The target is the iron-sulfur cluster assembly transcription regulator IscR, from Bacillota.

Target sequence: MKLSTKGRYGLMAMHRLSINYGKGPISISEIAKEENLSEAYLEQLFTLLKKSDLVKSSRGAKGGYQLKKAPNEIKIGEILNSLEGNISISCKNLNSSDCRGYNACEGSSCATKNILDTLQEKLDGVLDSLTLADME

Starting antibody Fv, with each chain numbered sequentially: VH: QVQLQESGPGLVKPSQTLSLTCTVSGYSITSSGKWNWIRQHPGKGLEWIGYIRSDESTNYNPSLKSRVTISRDTSKNQFSLKLSSVTAADTAVYYCARMDGSSDYWGQGTLVTVSS VL: DVVMTQSPLSLPVTLGQPASISCRSSQSLLDDDGDALLEWFQQRPGQSPRLLIYGASYRASGVPDRFSGSGSGTDFTLKISRVEAEDVGVYYCYQDLEVPYTFGQGTKLEIK

Computed backbone of the complex, before any changes:
């Protein structure tokens, strides 16, 4: 399992906003310069982050983006879910063709399902416990 | 892994209140975003009912606003729909959904029939 | 209310051939930042809807690249470059710019 550039660059952008929390908005061009990222790519990421209510935009000469909540109120899991969707070790809640028969297991495949589901539950718990404030 | 699942009675009598609950696992309903109720009438398309946000603010379809309440129970990680004074026109498959990110999450849908 | 009008409402397609679905909104779907608040959903028979496209043109996570979205303002198109058997279902456009959020009527895609 590998975090995509959406997740990694999204966390970098959100961290920049976290550093600047309470100091007004930051433009996409400034974030791109500070983090050495493409402006076009950040626009795509911020479309999702805004839709997910993680950031808000402001217009005008001093416009840009800022966090919608304090850094300690924004979970890493909700950022990654917005940008990546589910981060999955198990097929418990998935309906893809690669997961056919996963929940109807017998024998060793049931033991394997049980440990993978346990790992997934622990991962979900960690993603719910970490916040942007933990990046500082 | 985010999962949503609807629960509630499948049969409701006219003039009563339709009450459904969505149980969310793998994600906190206090997280940012909108927790929606959407319905699909038999043989027809989709109709947005409303949502509740993490700060408990709500927004409802104006056509239903006088009859609809969406609420949440954070201790159970659930959000709920109440639709009062139902008629046969409210017969539909009801979905709970989160539609804010690069992936969406829907319950399986529950058929609610309004019939005497 | 923002009215979302899809065309065609029924779309029989030969396997392996392209398909195109149009959606027109009664008002612009651009927000103040220039983002299009237009989504496409797929509903396979007996299943819940599934997001395909957000922001008019961005593919959702896990969506094959044979799906593409285009358009701006009030006119939007979903294209499938090569239709596969698993693509059978109903496709909806959806706007979440203005309350009430509204869906198109749906386009039923069938293999002929």
């Amino acid at each position: 399992m590998k975090l995509s550039t959406k997740g990694r660059y999204g966390l970098m952008a959100m961290h920049r906003l976290s550093i600047n929390y309470g100091k007004g908005p930051i433009s996409i061009s400034e974030i791109a310069k500070e983090e050495n990222l493409s402006e076009a790519y950040l626009e795509q990421l911020f479309t999702l982050l805004k839709k997910s209510d993680l950031v808000k935009s402001s217009r005008g000469a001093k416009g840009g983006y800022q966090l919608k909540k304090a850094p300690n109120e924004i979970k890493i899991g909700e950022i990654l879910n917005s940008l990546e969707g589910n981060i999955s070790i198990s097929c418990k809640n998935l309906n893809s063709s690669d997961c056919r028969g996963y929940n109807a297991c017998e024998g060793s495949s049931c033991a394997t399902k049980n440990i993978l589901d346990t790992l997934q539950e622990k991962l979900d718990g960690v993603l719910d416990s970490l916040t942007l404030a933990d990046m500082e | 892994q985010v999962q949503l699942q609807e629960s509630g009675p499948g049969l409701v009598k006219p003039s009563q209140t339709l009450s459904l609950t969505c149980t969310v696992s793998g994600y906190s309903i206090t997280s940012s975003g909108k927790w929606n109720w959407i319905r699909q009438h038999p043989g027809k398309g989709l109709e947005w009912i409303g949502y509740i946000r993490s700060d408990e603010s709500t927004n409802y379809n104006p056509s239903l606003k006088s009859r609809v309440t969406i609420s949440r129970d954070t201790s159970k990680n659930q959000f709920s729909l109440k639709l009062s004074s139902v008629t046969a026109a409210d017969t539909a498959v009801y979905y709970c959904a989160r539609m804010d990110g690069s992936s969406d999450y829907w319950g399986q849908g529950t058929l609610v029939t309004v019939s005497s | 209310d923002v009215v979302m009008t899809q065309s065609p409402l029924s779309l029989p397609v030969t396997l392996g051939q392209p398909a195109s679905i149009s959606c027109r909104s009664s008002q612009s779907l651009l927000d103040d930042d220039g983002d299009a608040l237009l989504e496409w959903f797929q509903q396979r028979p007996g299943q819940s809807p599934r997001l395909l496209i957000y922001g008019a043109s961005y593919r959702a996570s896990g969506v094959p690249d044979r799906f593409s979205g285009s358009g701006s303002g009030t006119d939007f198109t979903l294209k499938i470059s090569r239709v596969e058997a698993e693509d059978v279902g109903v496709y909806y456009c959806y706007q979440d710019l203005e309350v009430p959020y509204t869906f198109g009527q749906g386009t039923k895609l069938e293999i002929k």

All structures and binding effects described here come from computational prediction, not from laboratory measurement.

Step 1. What happens with heavy-chain G101S and light-chain D32E + Y58T?

Prediction: The variant is expected to be a far weaker binder than the starting design, which remains the running best. In CDR-H3, the added serine side chain rests against target S82. Light-chain E32 preserves the salt bridge to target R59, but the short threonine at 58 gives up the tyrosine's contact with target Q44. Heavy-chain Q1 and Q3 also lose contacts with target N93.

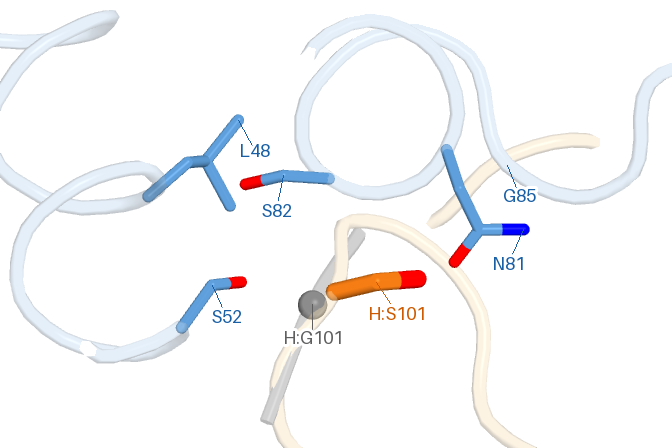
Heavy-chain G101S near target L48, S52 and S82, with the old side chain gray, the new one orange and target residues blue. These views use one predicted model apiece and draw its polar contacts as dashes; the text follows the consensus of the predictions, so the two can differ.

Step 2. How does the starting design respond to heavy-chain Y27F + D100N and light-chain Y54T?

Prediction: This combination outperforms it in silico and becomes the running best. In CDR-H1, F27 keeps the tyrosine's packing against target E78 and N81 and adds G77. Heavy-chain N100 still lies against target S52, while the backbone hydrogen bond to that serine passes to heavy-chain G101. Light-chain T54, in the framework, only grazes target L48, where the tyrosine packed. Removing a charge at 100 may help, but the credit cannot be divided.

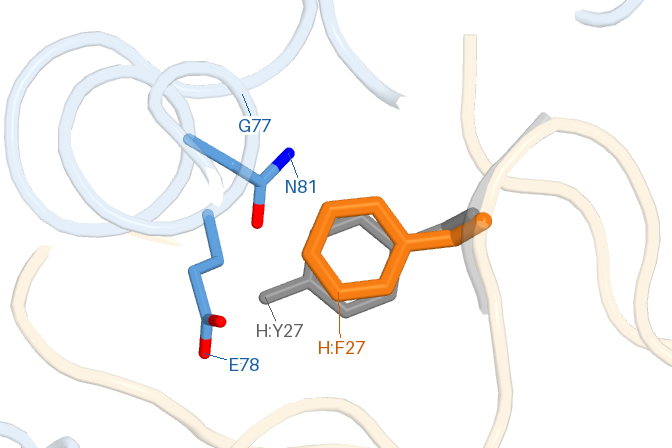
Heavy-chain Y27F beside target G77, E78 and N81.

Step 3. What follows from heavy-chain R53N with light-chain E39Y?

Prediction: The pair is predicted to bind worse than the running best. Heavy-chain R53 in CDR-H2 loses its salt bridge to target D53, and light-chain E39 in CDR-L1 loses its own to target K51. The neutral replacements hardly reach those partners. The ion pairs seem to be worth more than any relief from removing the arginine's positive charge near target K68.

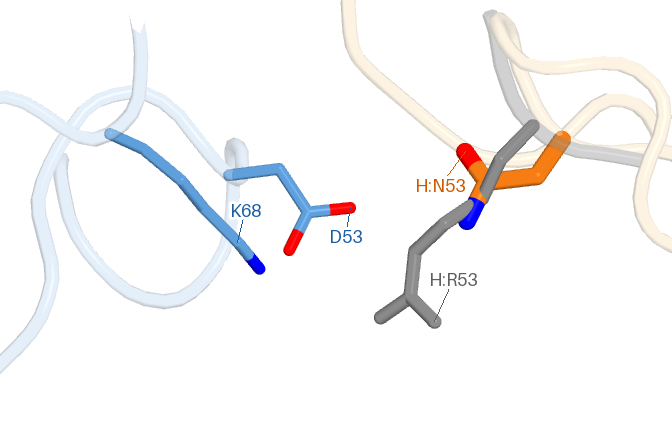
Heavy-chain R53N with target D53 and K68.

Step 4. How do heavy-chain G101A + S103Y and light-chain D33L fare?

Prediction: They bring a large predicted loss, and no reliable complex emerges. In the running best, heavy-chain G101 and S103 hydrogen-bond to target S52 and the N81 backbone, respectively. Light-chain D33 pairs with target K50 and hydrogen-bonds to S57, which a leucine side chain cannot do. Added bulk in CDR-H3 may also matter.

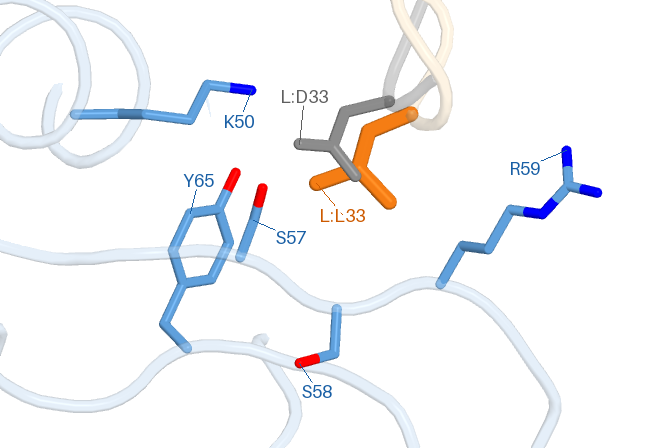
Light-chain D33L near target K50, S57 and R59.

Step 5. What about heavy-chain S31R + R53Y together with light-chain D35I?

Prediction: This variant is expected to be a much weaker binder, and its placement on the target is uncertain. Heavy-chain S31 had rested on target E78, where an arginine might seem a good match. However, the other substitutions remove the charges that paired heavy-chain R53 with target D53 and light-chain D35 with target K50, which could outweigh any benefit.

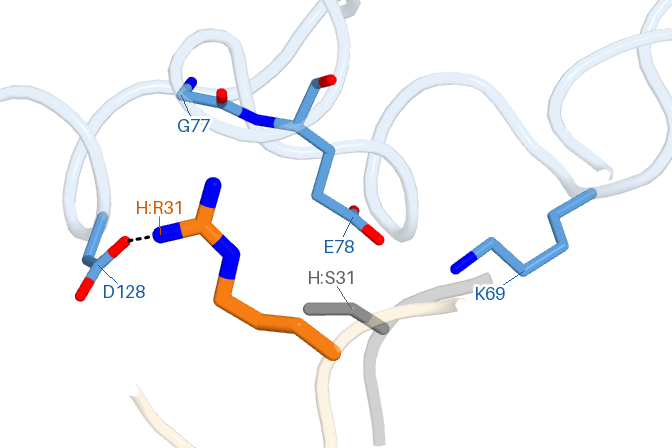
Heavy-chain S31R near target K69, E78 and D128.

Step 6. Where does heavy-chain G101V with light-chain S61F lead?

Prediction: The design underperforms badly in silico, with no dependable binding geometry. A branched valine may crowd the spot where the heavy-chain G101 backbone bonds to target S52. In CDR-L2, phenylalanine lacks the hydroxyl with which S61 bonded to the backbone of target E84 and G85.

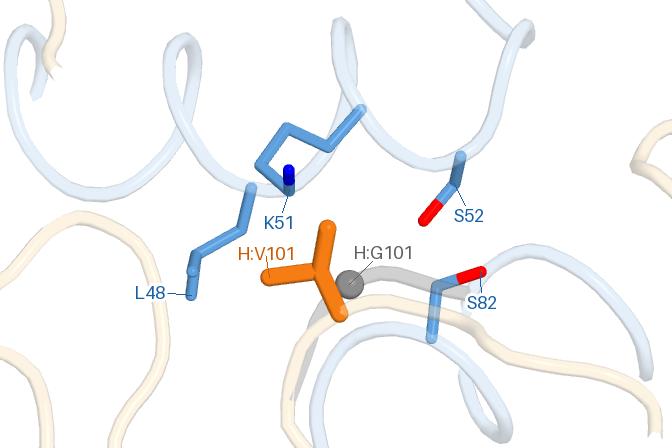
Heavy-chain G101V among target L48, K51, S52 and S82.

Step 7. What is the effect of heavy-chain S103G plus light-chain D35I?

Prediction: The result is a predicted loss. Glycine drops the serine's hydrogen bond to the target N81 backbone. In CDR-L1, isoleucine only brushes target T47, K50 and Y65, whereas the aspartate hydrogen-bonded to T47 and formed a salt bridge with K50. A hydrocarbon side chain looks poorly matched to this polar patch.

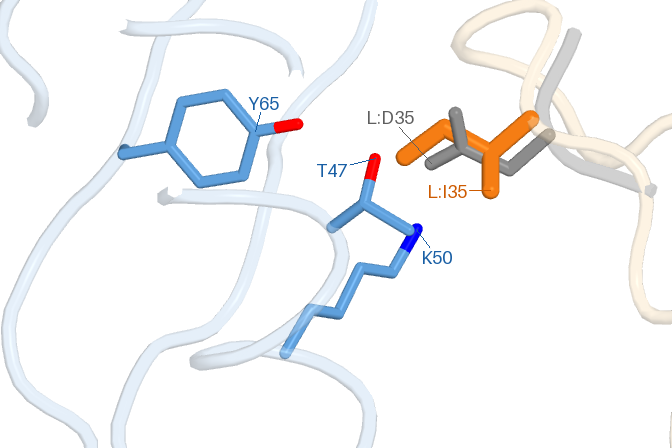
Light-chain D35I facing target T47, K50 and Y65.

Step 8. How does light-chain D35Q + Y58N compare with the running best?

Prediction: It is predicted to bind far worse. Light-chain Q35 hydrogen-bonds to target T47 and Y65, but has no charge to pair with K50. In CDR-L2, N58 largely gives up the tyrosine's packing against target Q44 and T47. An extra hydrogen bond apparently cannot make up for losing both the ion pair and the ring.

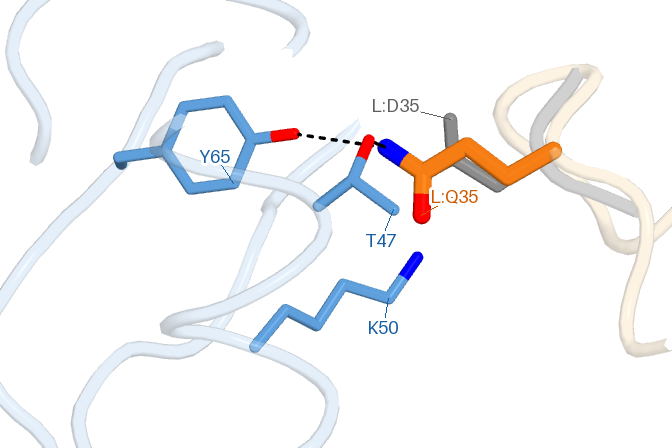
Light-chain D35Q with target T47, K50 and Y65.

Step 9. What does heavy-chain F27Y + N100E do?

Prediction: This version underperforms in silico. The restored tyrosine packs against target N81 but no longer against G77 or E78. Heavy-chain E100 stays against target S52, adding a charge without finding a salt bridge. Farther away, heavy-chain V2 and Y105 lose hydrogen bonds to target N86.

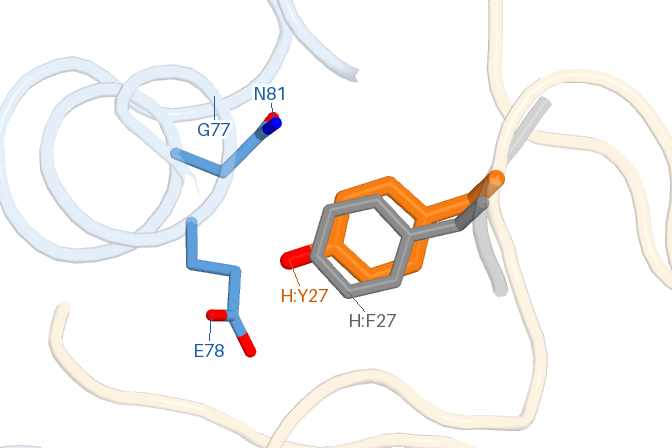
Heavy-chain F27Y beside target G77, E78 and N81.

Step 10. What comes of heavy-chain N100A + S103G?

Prediction: The variant is expected to be a stronger binder and is carried forward as the running best. Heavy-chain A100 keeps the contact with target S52, while G103 loses the hydrogen bond to target N81 and just skims S82. These contacts do not explain the gain, though smaller residues may let CDR-H3 settle more easily. S103G also appeared in step 7, which suggests that light-chain D35I was the costly substitution there.

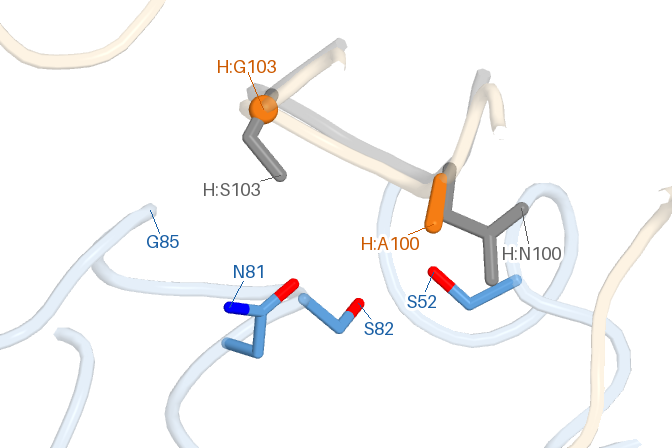
Heavy-chain N100A + S103G near target S52, N81 and S82.

Step 11. How does the design take heavy-chain F27Y + S32G + A100E?

Prediction: It is predicted to bind much worse, and the complex cannot be modelled with confidence. In CDR-H1, S32 had hydrogen-bonded to target K69 and E78 and packed against D53, and glycine has no side chain to offer them. The other substitutions resemble those of step 9, so the serine's share of the loss is unclear.

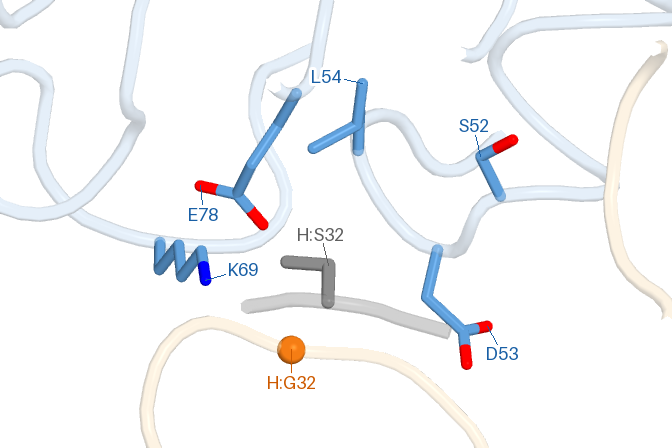
Heavy-chain S32G near target D53, K69 and E78.

Step 12. What results from heavy-chain R98Y + G101N and light-chain T54S?

Prediction: A large predicted loss follows. At the base of CDR-H3, Y98 loses the arginine's hydrogen bond to target N81. Heavy-chain N101 reaches target L48 and K51, but the backbone bond to S52 disappears. Its neighbours A100 and S102 stop packing against target S52 and L48, respectively, as though the loop were displaced. Light-chain 54 loses what little contact it had.

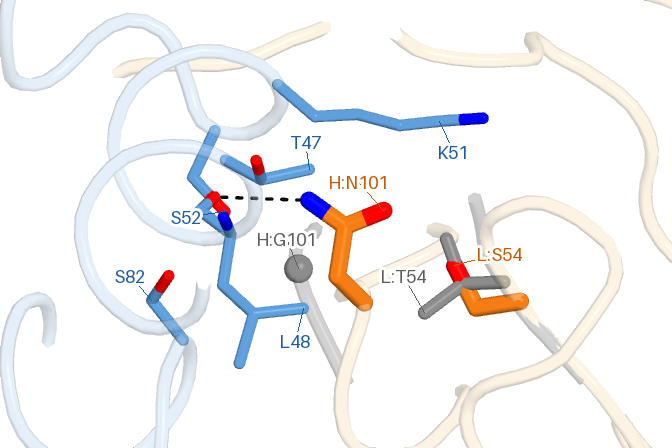
Heavy-chain G101N and light-chain T54S near target L48, K51 and S52.

Step 13. How does heavy-chain F27Y + A100N turn out?

Prediction: The pair is expected to make a weaker binder. Heavy-chain Y27 packs against target E78 and N81 just as phenylalanine does, but N100 makes only glancing contact with target S52. Heavy-chain S102 also loses its packing on target L48. This fits a preference for alanine at 100, although the tyrosine may contribute.

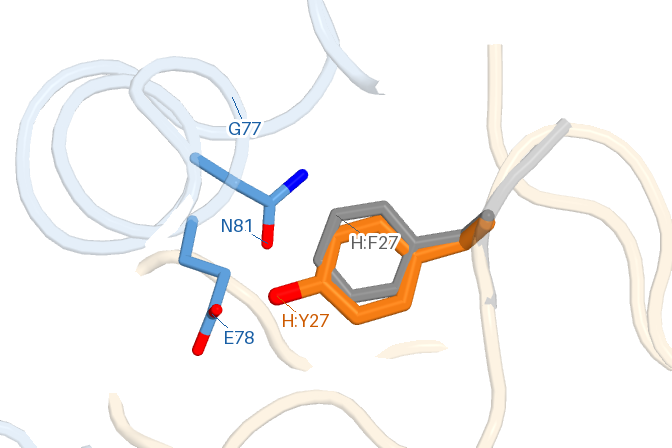
Heavy-chain F27Y with target G77, E78 and N81.

Step 14. What happens when heavy-chain S31H joins light-chain T54E?

Prediction: The design underperforms in silico. Heavy-chain H31 keeps contact with target E78, reaches K75 and hydrogen-bonds to D128, while light-chain E54 packs against target L48. Yet heavy-chain S102 loses its L48 contact and its bond to the target L83 backbone. Placing a carboxylate against a leucine may be costly, but the mixed changes give no clear explanation.

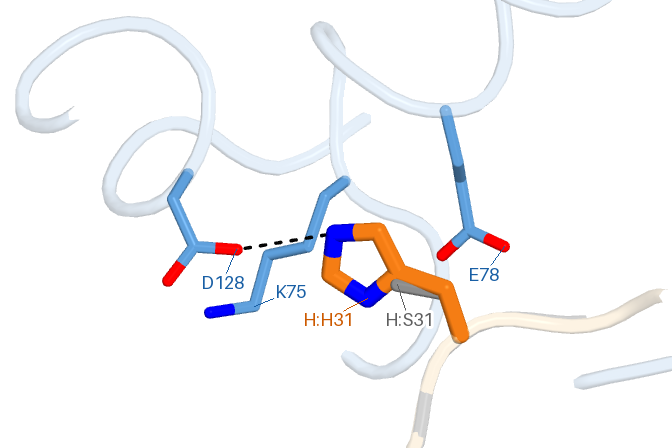
Heavy-chain S31H near target K75, E78 and D128.

Step 15. What is the outcome of heavy-chain R98D + S102N?

Prediction: It is predicted to bind far worse. Heavy-chain D98 reverses the charge and loses the hydrogen bond to target N81, and heavy-chain Y105 loses its bond to N81 too. Heavy-chain N102 retains most of the serine's interactions with target L48, S82 and L83, so position 98 is the likelier cause.

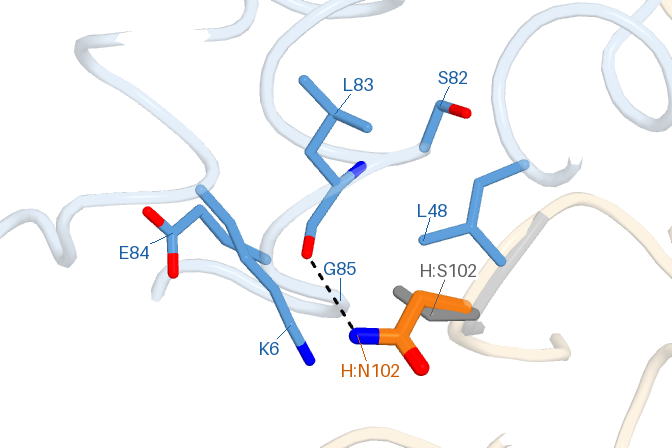
Heavy-chain S102N among target L48, S82 and L83.

Step 16. How does light-chain D31Y + R59A perform?

Prediction: This is a large predicted loss. In CDR-L1, tyrosine trades the salt bridge to target K50 for a faint contact. Light-chain R59 in CDR-L2 had only grazed target K6, and alanine has no steady partner. The missing ion pair is the more plausible cause, though some heavy-chain Q1 and S102 contacts also disappear.

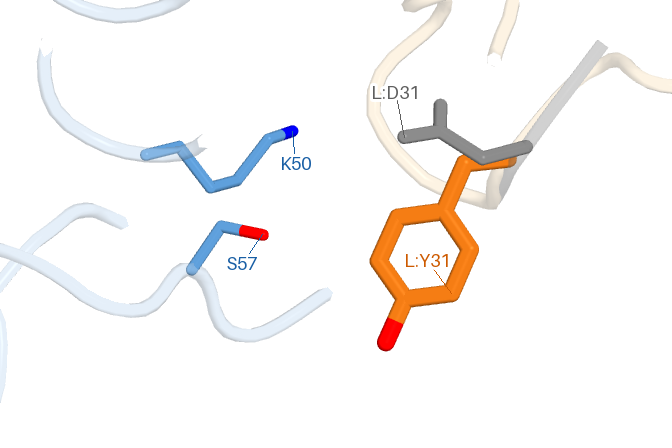
Light-chain D31Y beside target K50 and S57.

Step 17. What do heavy-chain K34P + A100D bring?

Prediction: The variant is expected to be a far weaker binder, with no trustworthy docked structure. Heavy-chain K34 had scarcely met target D53, but proline could distort CDR-H1. Aspartate puts a charge back where heavy-chain A100 rested on target S52. The starting design docked with that aspartate, so the proline may bear much of the blame.

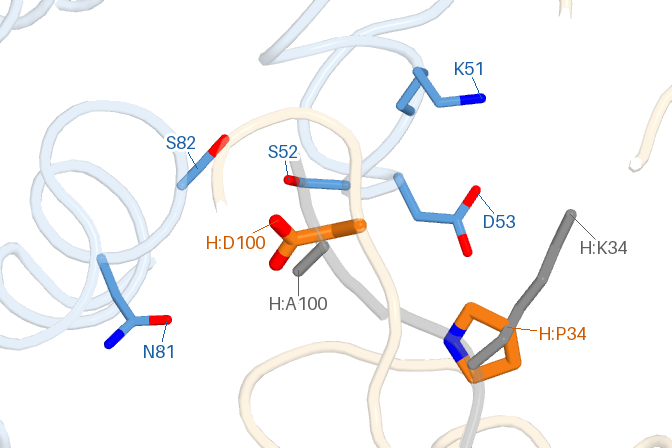
Heavy-chain A100D + K34P, laid onto the earlier design's pose, near target K51, S52 and D53.

The overall best is the design from step 10, carrying heavy-chain Y27F + D100A + S103G and light-chain Y54T. Its interface is modelled with confidence, and it is predicted to bind far better than the starting design.

Final sequence: VH: QVQLQESGPGLVKPSQTLSLTCTVSGFSITSSGKWNWIRQHPGKGLEWIGYIRSDESTNYNPSLKSRVTISRDTSKNQFSLKLSSVTAADTAVYYCARMAGSGDYWGQGTLVTVSS VL: DVVMTQSPLSLPVTLGQPASISCRSSQSLLDDDGDALLEWFQQRPGQSPRLLITGASYRASGVPDRFSGSGSGTDFTLKISRVEAEDVGVYYCYQDLEVPYTFGQGTKLEIK

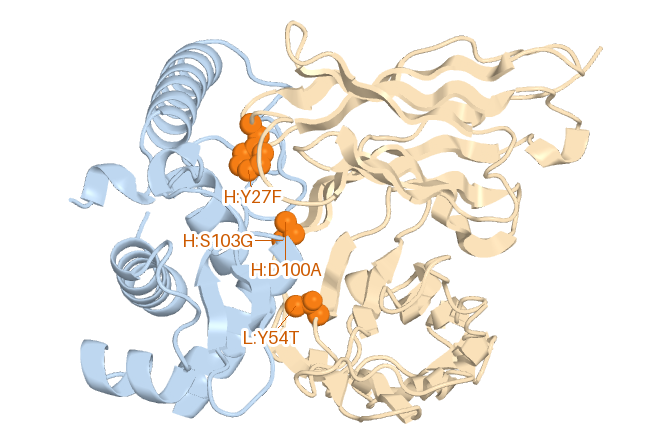
The final complex, with the target pale blue, the binder pale orange and the side chains that differ from the start as orange spheres.

The predictions favor an acidic light-chain surface facing the target's basic residues: D31, D33 and D35 for target K50, E39 and D96 for K51, and an acid at 32 for R59. They also favor the ring of light-chain Y58 against target Q44 and T47, and light-chain S61 against the backbone of target E84 and G85.

On the heavy chain, they favor a compact, uncharged CDR-H3 tip, A100, G101, S102 and G103, near target L48, S52 and S82. Target N81 takes hydrogen bonds from heavy-chain R98 and Y105 and packing from F27. Heavy-chain S32 supplies a small polar group for target K69 and E78, and R53 a positive charge for target D53. Heavy-chain Q1, V2 and Q3, never varied, meet the target loop from N86 to L94.

Because substitutions always came in groups, each preference is an inference. The predictions argue against neutralizing the salt bridges, adding a side chain at heavy-chain 101, placing an acid at heavy-chain 100, or replacing heavy-chain R98 or light-chain Y58.